Researcher: A phenylalanine on one of the target's strands touches two helices of our 63-residue minibinder. The target is an attacin C-terminal domain-containing protein from Muscinae, possibly just one domain of it.

Target: MGLSLTTNTHGVSNLNVSISQTVGDEKFKTLAGLFANMSLEGAPFFRGVFGEIQFSGNSLGISYAHVAYNGINLQNYLRLNIFRDPYESIDLKMFHNETRFNNSFGFRRFGGNLSWTYFAGHSIGFGFSQSTALNTTAMEAIFKLNLWKSEKGNCSLDLNSNLIHFIRGPLEGHQDVMASLTISFAL

Starting binder: RRRRRERLRRLLEIAASDLGLPPPITEAAIEKVLDEADDDEGLDDATVVRRFLAEVKRQIEAA

In silico complex, binder last:
Amino acid sequence: MGLSLTTNTHGVSNLNVSISQTVGDEKFKTLAGLFANMSLEGAPFFRGVFGEIQFSGNSLGISYAHVAYNGINLQNYLRLNIFRDPYESIDLKMFHNETRFNNSFGFRRFGGNLSWTYFAGHSIGFGFSQSTALNTTAMEAIFKLNLWKSEKGNCSLDLNSNLIHFIRGPLEGHQDVMASLTISFAL
Amino acid sequence: RRRRRERLRRLLEIAASDLGLPPPITEAAIEKVLDEADDDEGLDDATVVRRFLAEVKRQIEAA
């Protein structure tokens, strides 16, 4: 069972609860589970199911969730490990996200990022995304810093920062910076 | 009415997040659409989200 609490510089706070089961070995592993993500200010943002296949350092995953009362969210991603040694790794992630309301209206967002992860869970990444509803393209810089981890490794504190810069569409030239702090606990 | 407005605000915040739109860019559009929804209780969630997208586009193109 997993529990995490995140708060960010836009004033949003979330609690995530998950339960999952893993089957397989180091070369090929399958995991599936249930999750709920809740706003501390009100009703749940999401609740749903997820699954992931892990193979030779790569992964492919999907989630399906109810969003609020009438929304459905479907996410999928592929993560490819480009390079790894005991000190660092380089990964390429590609993702697709679709949200629908009442079967008649929806929108999609997709993109990818290249990330460089250093020993002990620190990382820097660069990517882009496209939103189809607004024909909007953005570039992103993503940073993660592991500030603390318990002796057993079951509790951690992480700082994340994200810069987004819009390069095409109505938002061209706009940007935003967000930082978030996450406390995670695994039972 | 007050509870409906708060529910719709969360819906629009989730939609904005799913679209990758940061809160500073969307705040004015959210408030305008919520005001319209307060005046028209017949608007369903899909229509509210659709109006939000149209309003974001309008505000950005006018700037």

How do they meet?

Modeller: That residue is target F101, which meets binder L11 on helix 1 and V49 on helix 3. Helix 1 also covers target F107, helix 3 covers F105, and helix 2 reaches F166. All structures and outcomes here are computed, not measured. Each mutant is built on and compared with the incumbent, the best design so far.

Researcher: What does R7->Y do on helix 1?

Modeller: Predicted binding is about the same. Tyrosine keeps arginine's contact with target Y69 and adds a hydrogen bond to target N70. Binder R10 loses its bond to the target E41 backbone, which may offset that.

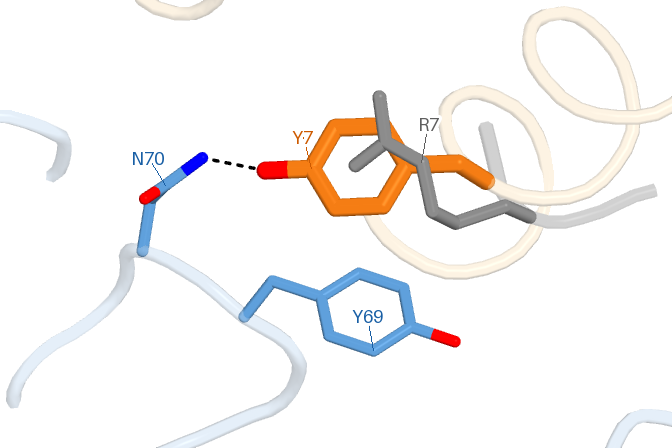
R7->Y beside target Y69 and N70, with the old side chain gray, the new one orange and target residues blue. Here and below, any dashes link polar atoms that lie close in one sampled model; a bond that most other predictions lack is treated as absent in the text.

Researcher: And R10->E + D18->R, on the same helix?

Modeller: The prediction holds level. Position 10 moves its hydrogen bond from the backbone of target E41 to that of A43. Arginine at 18 still lies against target F107 but lacks aspartate's bond to T99.

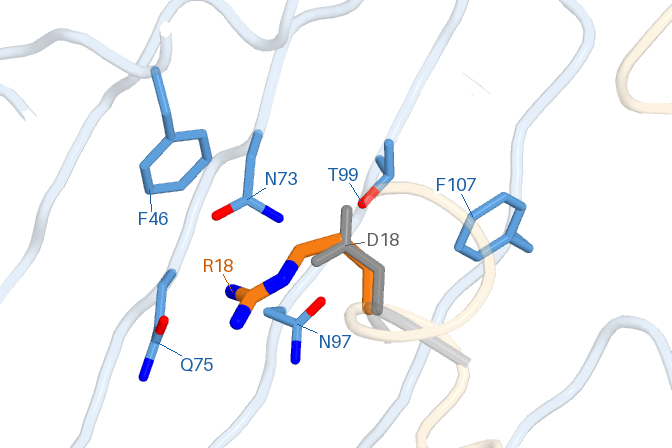
D18->R among target F46, T99 and F107.

Researcher: What about R10->A?

Modeller: No appreciable shift is predicted. Alanine gives up the bond to target E41 and rests against A43 and P44, suggesting that the long, charged side chain is dispensable.

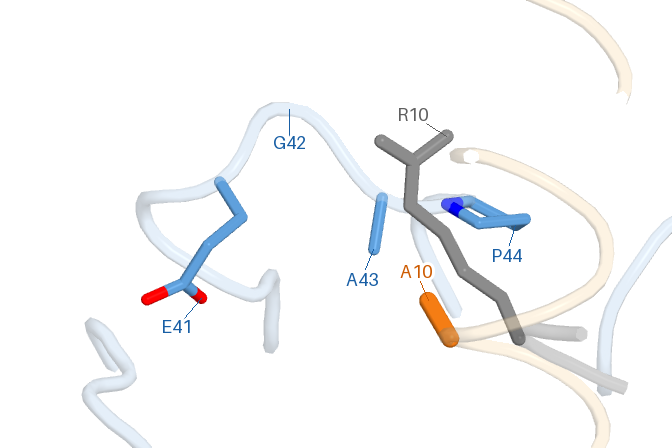
R10->A near target E41, A43 and P44.

Researcher: How does A15->L + P23->A + I60->K fare, with one change per helix?

Modeller: It is a predicted tie, although the binder shifts position. Leucine at 15 keeps target F107, alanine at 23 only grazes target H10 where proline sat against it, and position 60 leaves target P170 and L171 for H174.

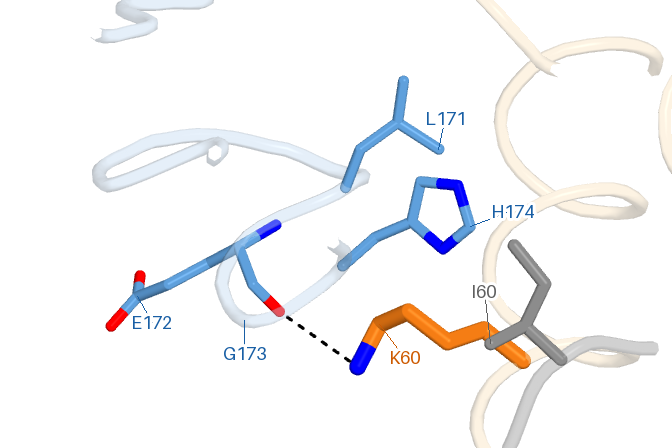
I60->K near target L171 and H174, with the old binder overlaid on the new pose.

Researcher: What happens with D18->R + A46->D?

Modeller: The pair is predicted to diminish binding. In the incumbent, D18 bonds to target T99, and A46 on helix 3 touches target N102. The mutant cannot be placed reliably, so contacts do not explain the loss. Arginine at 18 is tolerated alongside R10->E, so context may matter.

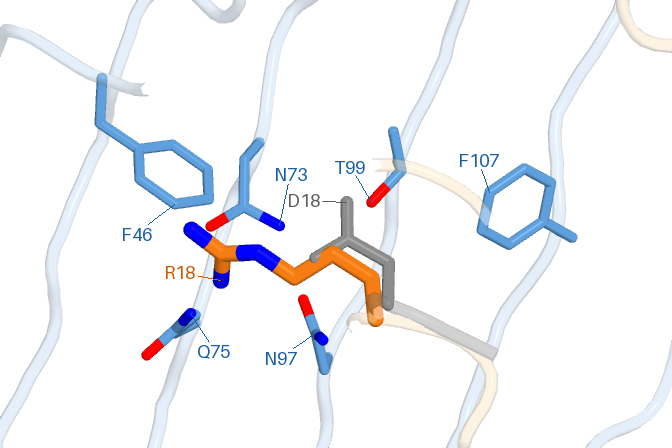
D18->R near target T99 and F107, with the mutant overlaid on the incumbent's pose.

Researcher: And I25->L in helix 2?

Modeller: Predicted binding hardly moves. Leucine keeps target F166 and trades L171 for H174, so either hydrophobic shape seems acceptable.

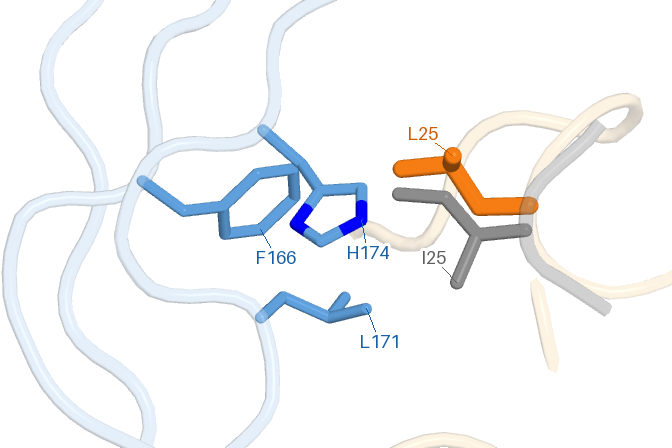
I25->L beside target F166, L171 and H174.

Researcher: What comes of G20->I + D45->S?

Modeller: A predicted loss, with no dependable bound structure. The original loop glycine only brushes target R109, I164 and F166, while D45 on helix 3 hydrogen-bonds to target N70. Isoleucine might strain the loop, or serine might fall short of N70, but the two effects cannot be separated.

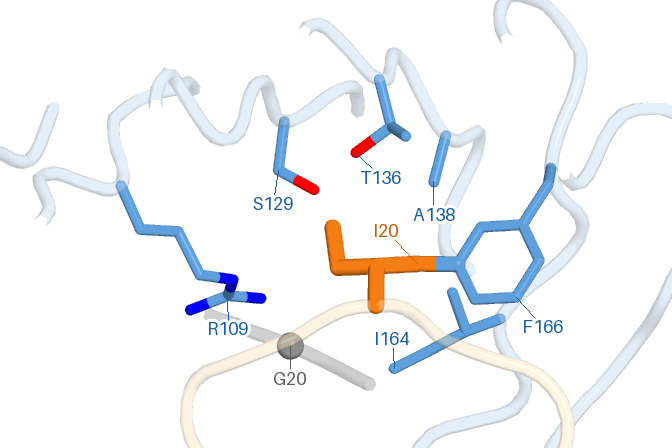
G20->I near target R109, I164 and F166.

Researcher: How about R10->T + L19->D + D45->Y?

Modeller: This is predicted to diminish binding, and its placement is uncertain. The original residues contact target E41, F107 and N70, respectively. Replacing leucine with a charge beside the F107 ring could be costly, though any of the three may contribute.

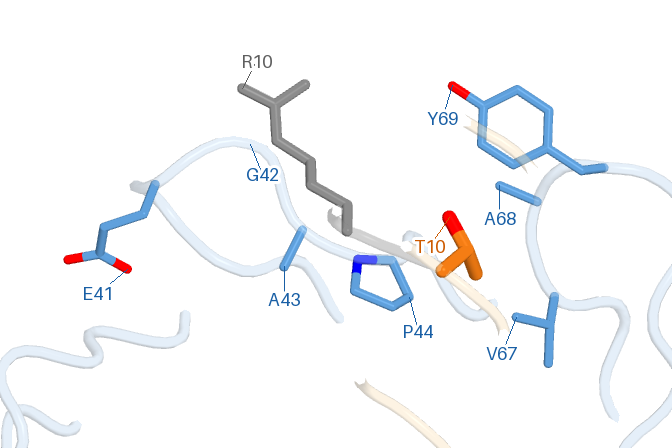
R10->T near target E41, P44 and Y69.

Researcher: What does A46->E do?

Modeller: It leaves predicted binding much as it is. Glutamate lies against target F101 and F105, where alanine touches N102, so this position appears able to accept a negative charge.

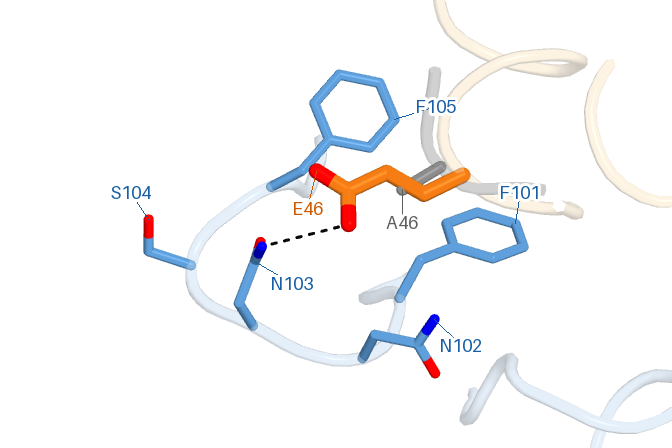
A46->E beside target F101, N102 and F105.

Researcher: And D44->P, in the loop before helix 3?

Modeller: That brings a predicted loss. Aspartate only skims target N102, and the mutant has no trustworthy placement. Aspartate often caps the start of a helix, so proline may disturb the binder's own shape.

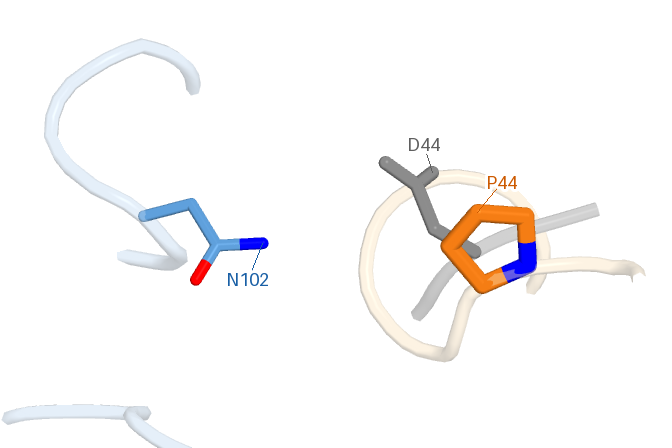
D44->P near target N102.

Researcher: What about E41->P, in the same binder loop?

Modeller: The predicted effect is neutral. Neither residue makes lasting contact with the target, and the loop seems to accommodate proline here. The starting design remains the incumbent.

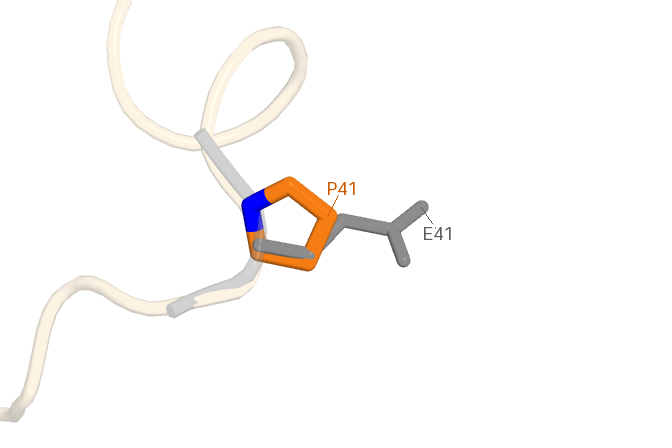
E41->P in the binder, with no target residue close enough to draw.

Researcher: How does L11->R + D18->S + L19->M fare?

Modeller: It is predicted to diminish binding sharply. In the incumbent, L11 meets target A68 and F101, D18 meets T99 and F107, and L19 meets F107. The mutant's arrangement is unresolved. Burying arginine on this largely hydrophobic face is a plausible cause, but it is not isolated.

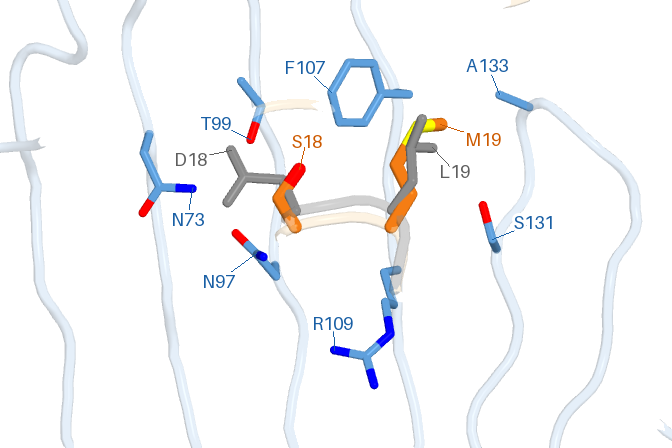
L19->M and D18->S near target T99, F107 and S131, with the mutant overlaid on the incumbent's pose.

Researcher: And D18->L?

Modeller: It is predicted to boost binding and becomes the incumbent. Leucine gives up the hydrogen bond to target T99 and nestles against F46, T99 and F107. A nonpolar side chain probably suits these two aromatic rings better than a carboxylate, which must shed water to sit there.

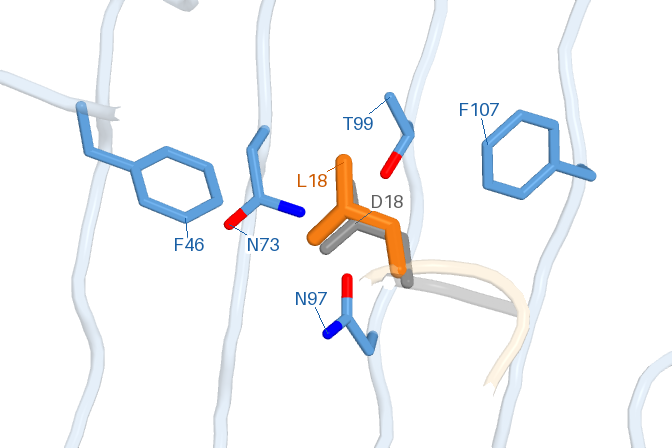
D18->L among target F46, T99 and F107.

Researcher: With L18 carried forward, what does R10->Q + L19->A + A46->D do?

Modeller: It gives a large predicted gain, and all three changes are kept. Position 10 loses the contact it now has with target F45. Alanine at 19 retains target F107, and its backbone gains a hydrogen bond to target S131, perhaps because a smaller side chain allows a closer approach. Position 46 touches target F101 before and after, and binder V56 picks up target L134. No single change earns the credit, especially as A46->D also appears in a losing pair.

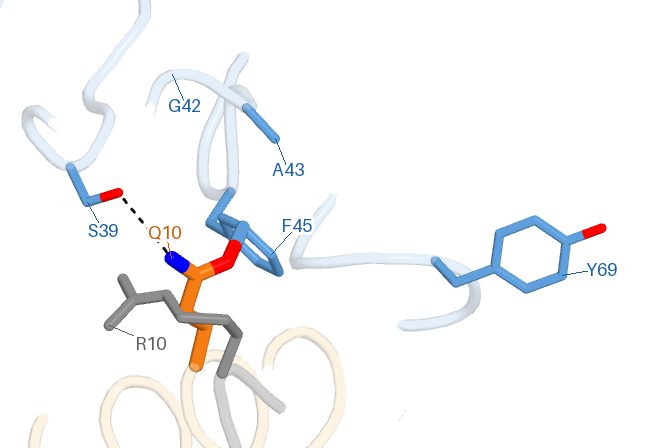
R10->Q near target S39, F45 and Y69.

Researcher: What about R7->Y + A63->S on that incumbent?

Modeller: The pair is predicted to boost binding and is kept. Where arginine touches target Y69, tyrosine touches both A68 and Y69 and hydrogen-bonds to the Y69 backbone. The backbones of binder D45 and D46 also gain bonds to target N102. Position 63 has no lasting contact either way, making tyrosine the likelier contributor. However, R7->Y alone is neutral in the starting design, so the background or the serine may matter.

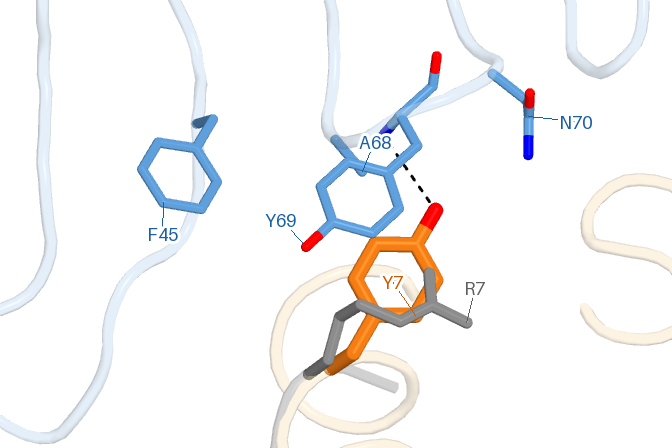
R7->Y beside target A68, Y69 and N70.

Researcher: Which design is best overall?

Modeller: This incumbent, with a confidently modelled interface and a large predicted gain over the start. It carries R7->Y + R10->Q + D18->L + L19->A + A46->D + A63->S.

Final binder: RRRRREYLRQLLEIAASLAGLPPPITEAAIEKVLDEADDDEGLDDDTVVRRFLAEVKRQIEAS

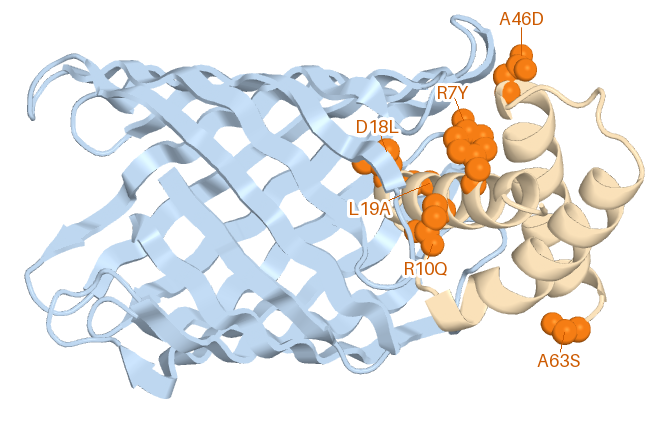
The final complex, with the target pale blue, the binder pale orange and side chains that differ from the start as orange spheres.

Researcher: So what does this target want from a binder?

Modeller: The predictions favor nonpolar cover for its phenylalanines: binder L11, A15 and V49 on target F101, L18 and A19 on F107, V49 and L53 on F105, and P22 and I25 on F166. Leucine at 18 has the clearest support. A small residue at 19, tyrosine at 7 and aspartate at 46 are favored only within combinations. Around this core, binder D45 and D46 supply hydrogen bonds to target N70, N102 and S104, while position 10 accepts varied side chains.

The predictions argue against proline at 44. More tentatively, because these changes come in groups, they also disfavor charge at 11 or 19, bulk at 20 and replacing aspartate at 45.